The target is a DUF424 domain-containing protein: MFWCKIFSAKGQVVVAICDKNLLGKKIGKNPTIVIRKDFYGGELIDDNKALEMMKRSNICNLMGKNIVNIAIQKKFITKENIIFIDEIPHAQFIK

The starting nanobody, numbered sequentially along its chain, is: EVQVVESGGGLVQPGGSLRLSCAASGFSISDSRIHMGWYRQAPGNQHERVAIIFSDGSTKYPDSVKGRFTISRDNAKNTGYLQMNSLKSEDTAVYYCAAIRTGVEIIFYWGQGTQVTVSS

Modelled complex:
């Protein structure tokens, strides 16, 4: 299960997805970053819906081990696209 | 305050050229998290991205403008550009610049738009 939020403006679809357990967590040092409800906290979705949202997106932000693994497996990103913040993987793609 | 402002739109004959500018203020376009894009909307159509330049300097163009449009930026002037050559009547649209700040969150900063009209 994942949190997913969708933003649209001028035909651009932005999708933000994070692993369920990450919403609201503070991560990193200098600076500390919050996985904010305002950006990631939309709807709870399953793996199939998450894949659908990644396909629909023009820009996609991914936070967490589980969603990043799905994105690698489905070839939206490669391992070189991943950065780690307190061992939490983060990736994004822009089509 | 963060903003981008377009300029350089106007009326041009088919086959002509035009250069659009996108002046940024309140942030640096050389920031590794900043990408810049140009989008357009013709009457009755959806918005279309016509160019994007990523922070690493790489670019993407749709087939409709590839070879005719060139996106670039000048970090010293904090300004992005769209060079439009071999203009066609179907290029008539309002053109928007966007700065796209990426990272843990994504933020678009849109310009107001500038009209480009290609007409004989």
């Amino acid at each position: 299960m994942f949190w997913c939020k969708i933003f649209s403006a001028k035909g651009q679809v932005v999708v933000a997805i994070c692993d369920k357990n990450l919403l609201g967590k503070k991560i990193g040092k200098n600076p500390t970053i919050v996985i904010r409800k305002d950006f990631y906290g939309g709807e709870l979705i399953d793996d199939n819906k998450a894949l659908e949202m990644m396909k629909r997106s023009n820009i996609c932000n991914l936070m967490g081990k589980n969603i990043v693994n799905i994105a690698i497996q489905k070839k939206f990103i490669t391992k070189e696209n991943i950065i780690f913040i307190d061992e939490i993987p983060h990736a994004q793609f822009i089509k | 305050e963060v903003q981008v402002v377009e300029s350089g739109g106007g009326l041009v004959q088919p086959g002509g050229s035009l250069r659009l500018s996108c002046a940024a203020s309140g942030f640096s376009i050389s920031d590794s998290r900043i990408h810049m894009g140009w989008y357009r909307q013709a009457p009755g159509n959806q918005h279309e991205r016509v160019a994007i330049i990523f922070s690493d300097g790489s670019t993407k163009y749709p087939d409709s403008v590839k070879g005719r449009f060139t996106i670039s930026r000048d970090n010293a002037k904090n300004t992005g550009y769209l060079q439009m050559n071999s203009l066609k009547s179907e290029d008539t649209a309002v053109y928007y610049c966007a700065a796209i700040r990426t990272g843990v969150e994504i933020i678009f900063y849109w310009g107001q738009g500038t009209q480009v009209t290609v007409s004989s």

All structures and effects on binding described here are computed predictions, not experimental measurements.

## Mutant 1: Thr102His, Glu105Phe

Both mutations lie in the binder's CDR3, where Thr102 hydrogen-bonds to target Gln92, and Glu105 forms a salt bridge with target Arg36 and rests against Phe39. The mutant ranks far worse than the parent sequence. Phe105 lies against target Arg36, Phe39 and Tyr40, but His102 only grazes Gln92. Losing the salt bridge, along with two neighbouring backbone hydrogen bonds, probably outweighs the added packing.

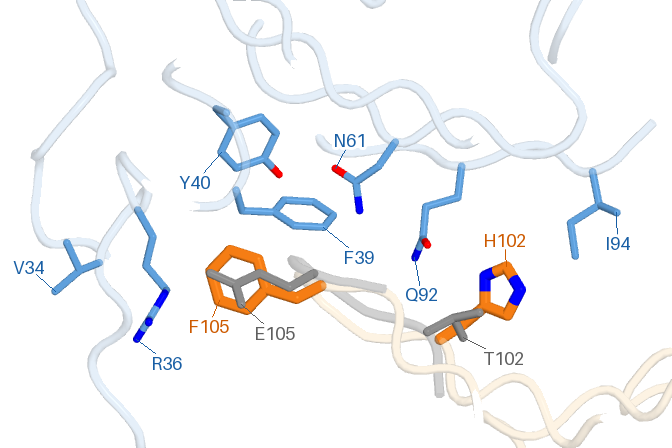
Glu105Phe and Thr102His near target Arg36, Phe39 and Gln92, with old side chains gray, new ones orange and target residues blue. These views use one predicted model apiece and draw its polar contacts as dashes; some don't hold up in repeat predictions, and the text doesn't count them.

## Mutant 2: Thr102Phe, Ile106Phe

Phenylalanine replaces both Thr102, the partner of target Gln92, and CDR3 residue Ile106, which sits among target Val14, Phe39, Ile59 and Asn61. This pair ranks far worse. The rings keep those neighbours, but the hydrogen bond from position 102 disappears and binder Phe108 leaves target Gln12, perhaps through crowding.

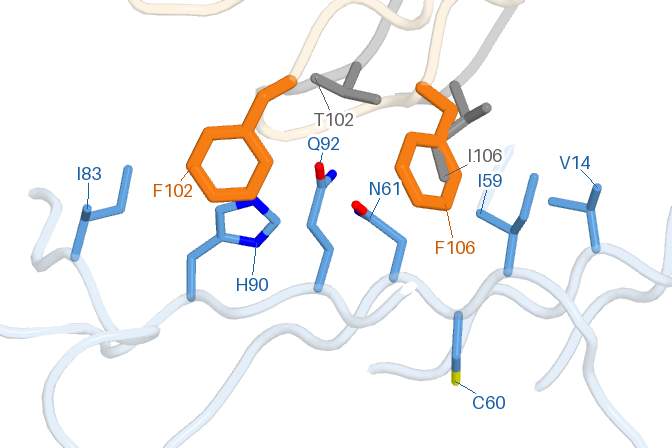
Ile106Phe and Thr102Phe beside target Val14, Ile59, Asn61 and Gln92.

## Mutant 3: Val104Met, Glu105Leu

In CDR3, Val104 contacts target Ile33 and Met63 while its backbone bonds to Tyr40 and Asn61. Changing it to methionine, with leucine replacing the salt-bridging Glu105, gives a mutant that ranks far worse. No reliable binding arrangement emerges, so extra length and lost charge are only possible causes.

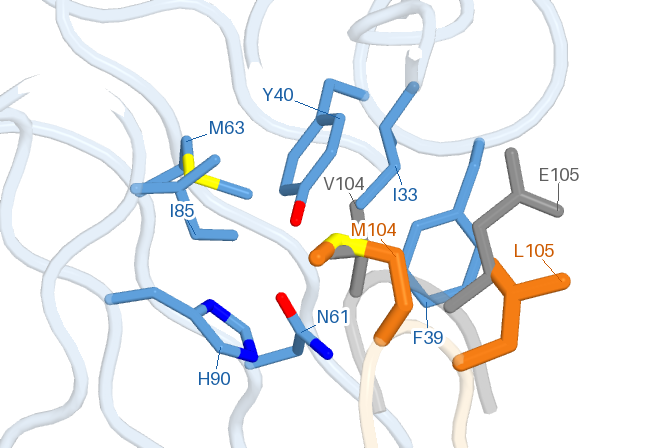
Val104Met and Glu105Leu with target Ile33, Phe39 and Met63.

## Mutant 4: Lys60Ser, Ile106Trp

Serine replaces CDR2 residue Lys60, which hydrogen-bonds to the backbone of target Ile94, and tryptophan replaces Ile106 beside target Ile59. The result ranks far worse and cannot be placed confidently. Serine may be too short for the bond, or tryptophan too large for its site.

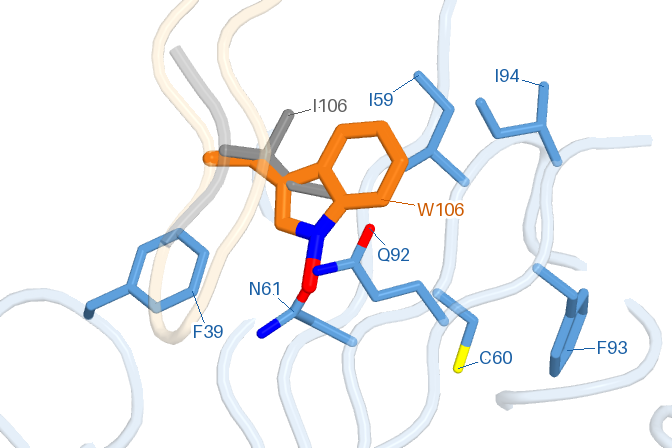
Ile106Trp among target Phe39, Ile59, Asn61 and Gln92.

## Mutant 5: Phe54Asp, Glu105Arg

CDR2 residue Phe54, which leans on target Ile94, becomes aspartate, while Glu105, paired with target Arg36, becomes arginine. The design ranks far worse. Its geometry is uncertain, but a lost hydrophobic contact and repulsion between arginines are both plausible penalties.

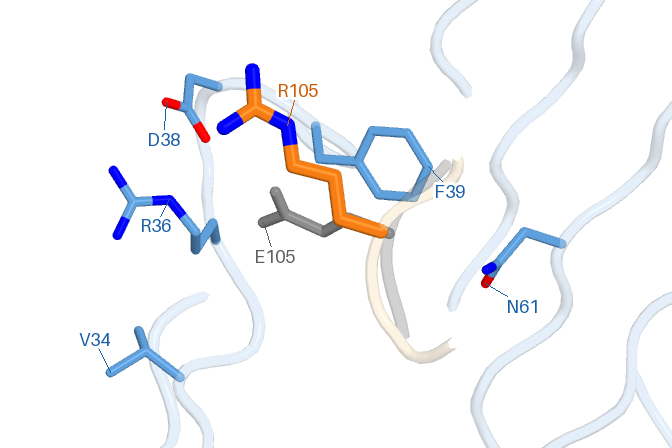
Glu105Arg near target Arg36, Asp38 and Phe39.

## Mutant 6: Arg33Asn, Lys60Arg

Arg33 in CDR1, which has no lasting target contact, becomes asparagine, and Lys60, bonded to target Ile94, becomes arginine. The mutant ranks about level with the parent sequence and is not adopted. Asn33 is similarly unengaged and Arg60 keeps the backbone bond, which may explain the unchanged standing.

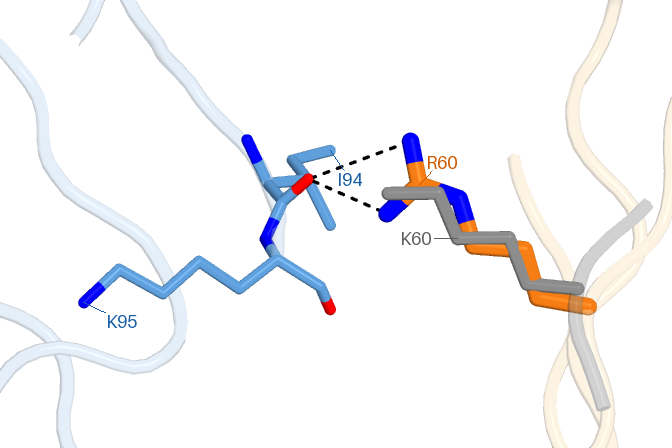
Lys60Arg beside target Ile94 and Lys95.

## Mutant 7: Lys60Gln, Phe108Trp

Glutamine replaces Lys60 opposite target Ile94, and tryptophan replaces CDR3 residue Phe108, which covers target Gln12, Val14 and Ile59. Together they rank far worse, with no dependable model of the complex. The larger ring may fit poorly, or the neutral amide may be a weaker partner for the target backbone.

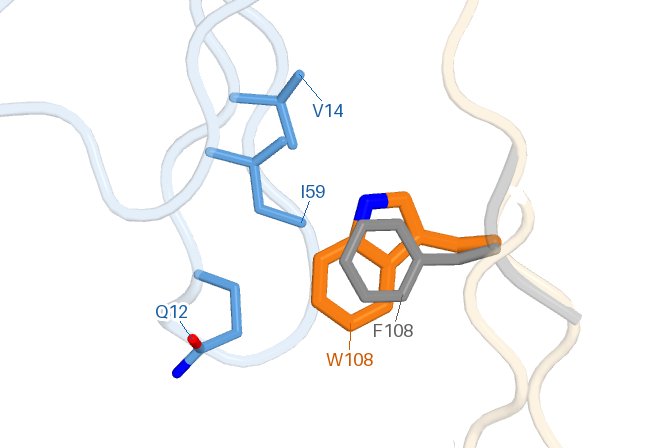
Phe108Trp with target Gln12, Val14 and Ile59.

## Mutant 8: Lys60Arg, Thr102Val

Lys60, bonded to target Ile94, becomes arginine, and Thr102, bonded to target Gln92, becomes valine. This mutant ranks better and becomes the parent sequence. Arg60 preserves its backbone bond, while Val102 touches Gln92 without a hydrogen bond. The threonine hydroxyl thus seems dispensable when shape is conserved, although the contacts neither explain the gain nor assign it to one mutation.

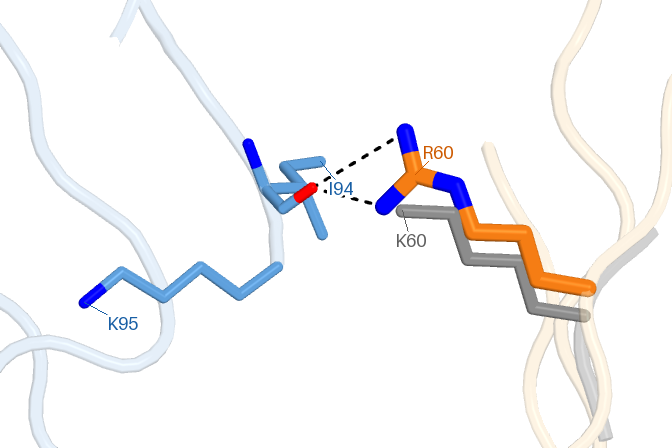
Lys60Arg next to target Ile94 and Lys95.

## Mutant 9: Arg33Asn, Ile106Thr

The unengaged binder Arg33 becomes asparagine, and threonine replaces Ile106, which now contacts target Phe39, Ile59, Asn61 and Gln92. The combination ranks better, and both mutations join the parent sequence. Thr106 lies against target Val14 and Ile59 and hydrogen-bonds to Asn61 and Gln92, while binder Val104 gains contact with target His90. A small side chain bearing both a methyl and a hydroxyl appears to suit this partly polar site. Asn33 still has no lasting contact, making threonine the likelier contributor, though it is not tested alone.

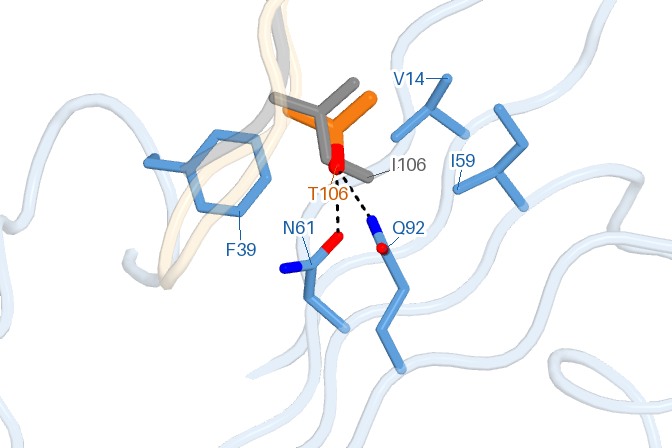
Ile106Thr among target Val14, Ile59, Asn61 and Gln92.

## Mutant 10: Arg60Glu, Thr106Met

Glutamate replaces Arg60, bonded to target Ile94, and methionine replaces Thr106, bonded to target Asn61 and Gln92. Against the updated parent sequence, this ranks far worse. Glu60 makes no stable contact, and Met106 merely rests on target Ile59 and Gln92. The missing hydrogen bonds at both sites are a likely cause.

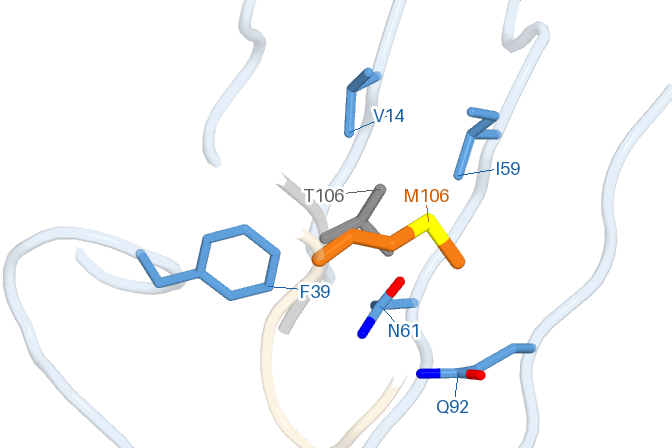
Thr106Met with target Ile59, Asn61 and Gln92.

## Mutant 11: Val102Leu, Thr106Phe

Val102, now only brushing target Gln92, grows to leucine, while Thr106, the partner of target Asn61 and Gln92, becomes phenylalanine. The mutant ranks far worse, and its placement is unresolved. A phenyl ring cannot make threonine's hydrogen bonds, and either enlargement could crowd the loop.

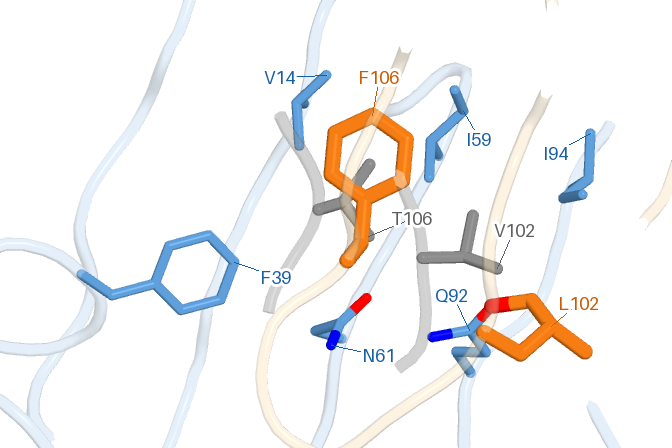
Thr106Phe and Val102Leu near target Ile59, Asn61 and Gln92.

## Mutant 12: Thr106Tyr, Phe108His

Thr106 and Phe108, which share target Val14 and Ile59, become tyrosine and histidine. This design ranks far worse and yields no trustworthy complex. Tyrosine probably holds its hydroxyl too far out to mimic threonine, and histidine offers less hydrophobic surface than phenylalanine.

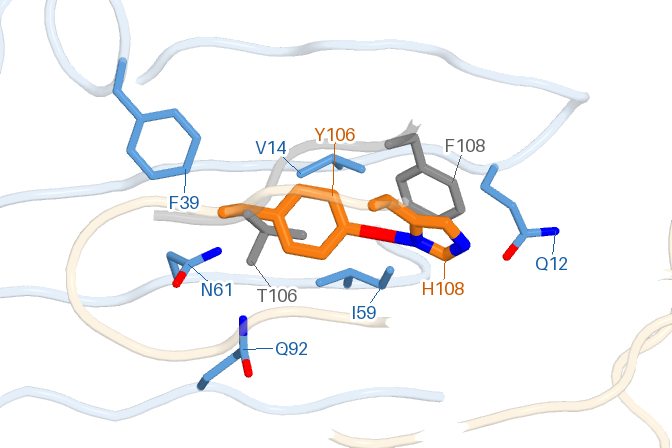
Thr106Tyr and Phe108His beside target Gln12, Val14, Ile59 and Asn61.

## Mutant 13: Ile100Trp, Phe108His

CDR3 residue Ile100, which scarcely reaches target Ile59, becomes tryptophan, and histidine replaces Phe108 over target Gln12, Val14 and Ile59. The pair ranks far worse. Trp100 settles against Ile59, but His108 only skims Val14 and Ile59, suggesting that the new packing cannot replace the phenylalanine's.

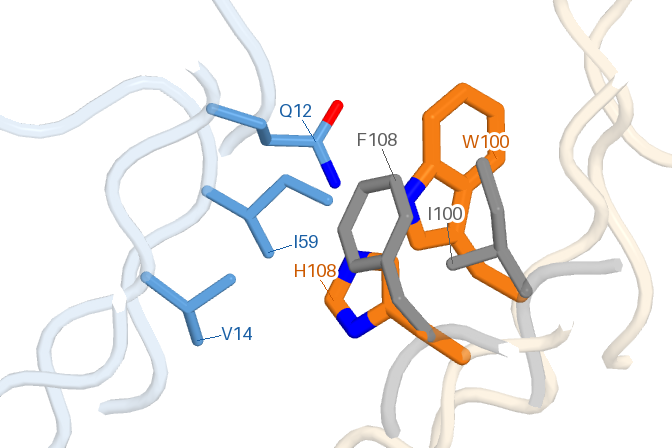
Phe108His and Ile100Trp with target Gln12, Val14 and Ile59.

## Mutant 14: Val104Pro, Thr106Phe

Proline replaces Val104, which contacts target Ile33, Met63 and His90, and phenylalanine replaces the hydrogen-bonding Thr106. The result ranks far worse. Pro104 keeps its modelled backbone bonds but loses His90, and Phe106 meets target Val14, Phe39 and Ile59 without bonding to Asn61 or Gln92. These losses may be compounded by shifts elsewhere, including binder Phe54 leaving target Ile94.

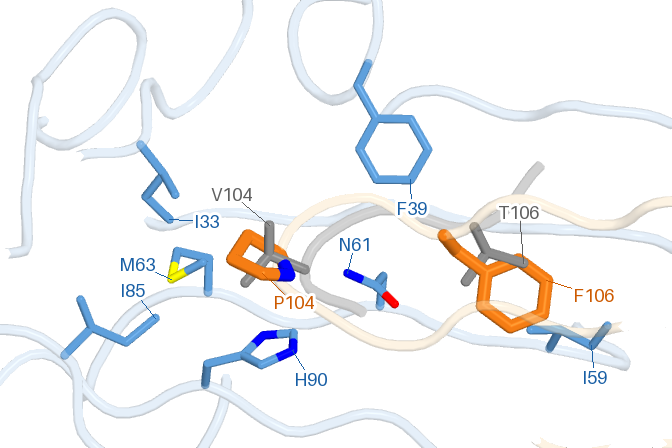
Val104Pro and Thr106Phe among target Ile33, Phe39, Ile59 and Met63.

## Mutant 15: Arg60Glu, Thr106His

Arg60, which reaches the backbone of target Ile94, becomes glutamate, and Thr106, bonded to target Asn61 and Gln92, becomes histidine. The mutant ranks far worse, with no convincing bound position. Charged glutamate cannot donate arginine's hydrogen bond, and histidine, although polar, may be too bulky.

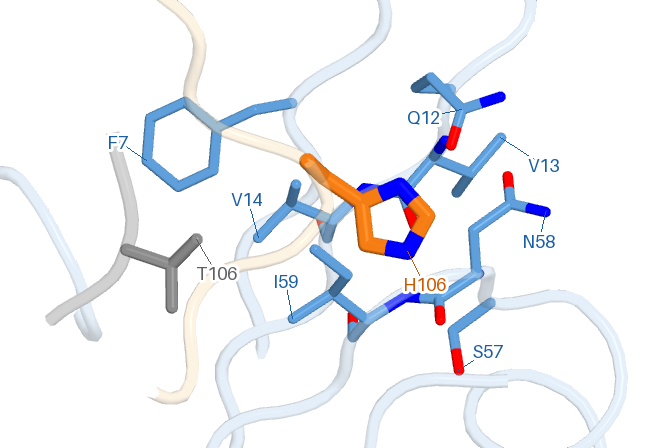
Thr106His, laid onto the parent sequence's pose, with target Gln12, Val14 and Ile59.

## Mutant 16: Ile100Val, Val104His

Ile100, at the fringe of target Ile59, shortens to valine, while histidine replaces Val104 against target Ile33, Met63 and His90. This mutant ranks worse. Val100 remains marginal, and His104 keeps the backbone bonds and Ile33 but loses Met63 and His90. Reduced packing at position 104 is the more likely explanation.

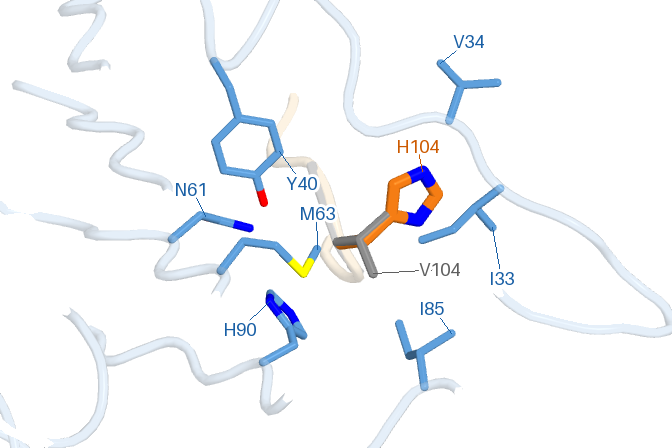
Val104His near target Ile33, Met63 and His90.

## Mutant 17: Arg60Asn, Val104Pro

Asparagine replaces Arg60 at target Ile94, and proline replaces Val104 at target Ile33, Met63 and His90. The combination ranks far worse. Asn60 seems too short to hold the target backbone, Pro104 loses His90, and binder Thr106 parts from target Val14, so several losses may add up.

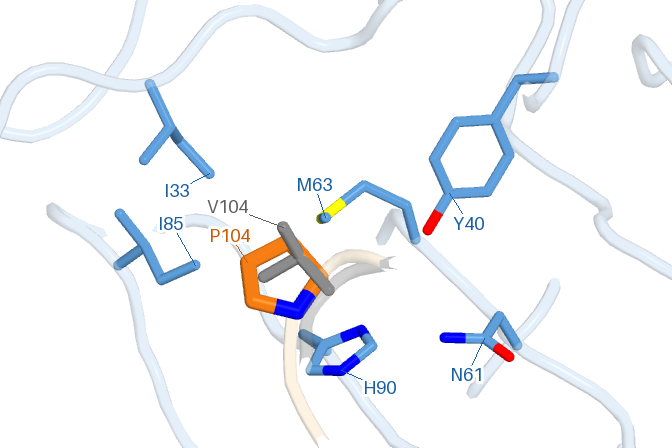
Val104Pro with target Ile33, Tyr40, Met63 and His90.

## Mutant 18: Arg60Asn, Thr106Phe

Arg60 and Thr106, which between them bond to target Ile94, Asn61 and Gln92, become asparagine and phenylalanine. The design ranks far worse. Its contacts cannot be read reliably, but the outcome is consistent with the bonds these mutations forfeit in mutants 14 and 17.

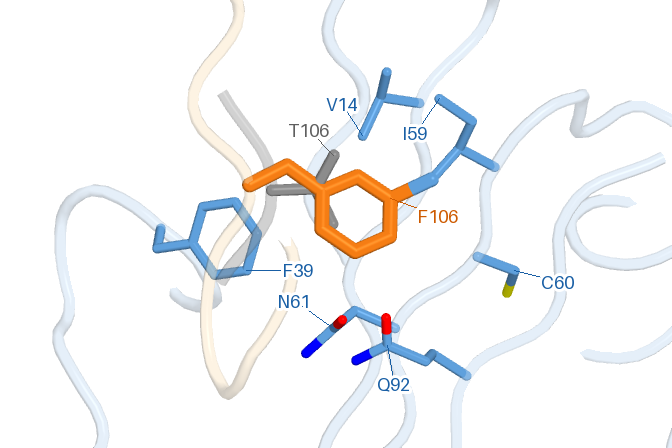
Thr106Phe beside target Val14, Ile59, Asn61 and Gln92.

## Mutant 19: Val104Asn, Glu105Asp

Val104, against target Ile33, Met63 and His90, becomes asparagine, and Glu105, paired with target Arg36, shortens to aspartate. This mutant ranks far worse and lacks a well-defined binding mode. An amide may suit the largely hydrophobic site poorly, and aspartate may fall short of Arg36 despite keeping the charge.

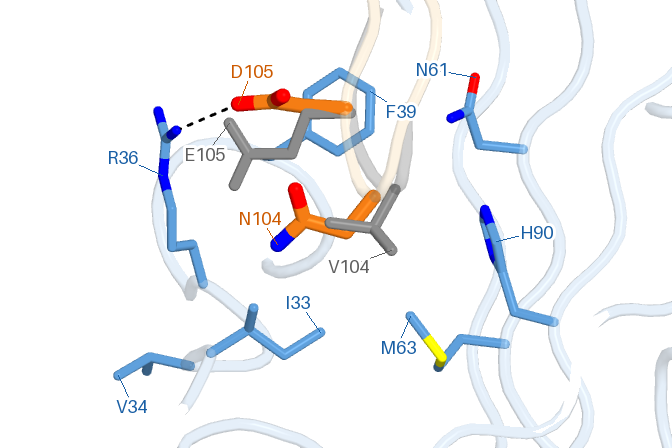
Val104Asn and Glu105Asp near target Ile33, Arg36, Phe39 and Met63.

## What the predictions favor

The best design overall is mutant 9: EVQVVESGGGLVQPGGSLRLSCAASGFSISDSNIHMGWYRQAPGNQHERVAIIFSDGSTRYPDSVKGRFTISRDNAKNTGYLQMNSLKSEDTAVYYCAAIRVGVETIFYWGQGTQVTVSS

It carries Arg33Asn, Lys60Arg, Thr102Val and Ile106Thr, ranks far better than the starting nanobody, and has a confidently predicted interface.

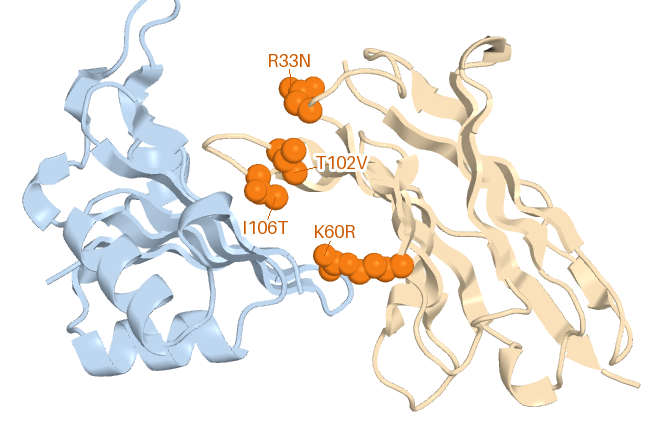
The whole final complex, with the target pale blue, the binder pale orange and side chains that differ from the start as orange spheres.

CDR3 carries most of the modelled interface. The predictions favor a compact hydrophobic valine at 104 against target Ile33, Met63 and His90, with the loop backbone bonded to target Tyr40 and Asn61. They favor glutamate at 105 for target Arg36, a small polar threonine at 106 for target Asn61 and Gln92, and phenylalanine at 108 over target Gln12, Val14 and Ile59.

In CDR2, the preferred residues are a long, positively charged donor at 60 for the backbone of target Ile94, and phenylalanine at 54 to rest on that same residue. The framework adds contacts that no mutant tests: binder Tyr39, His47, Tyr96 and Trp110 surround target Ala9, Lys10 and Gln12, and binder Arg49 bonds to the backbone of target Lys95.

Because every mutant carries two mutations, preferences at single positions remain inferences. With that caution, the predictions argue against bulky residues at binder positions 102 and 106, neutral or acidic residues at 60, and the replacements tried for Val104, Glu105 and Phe108.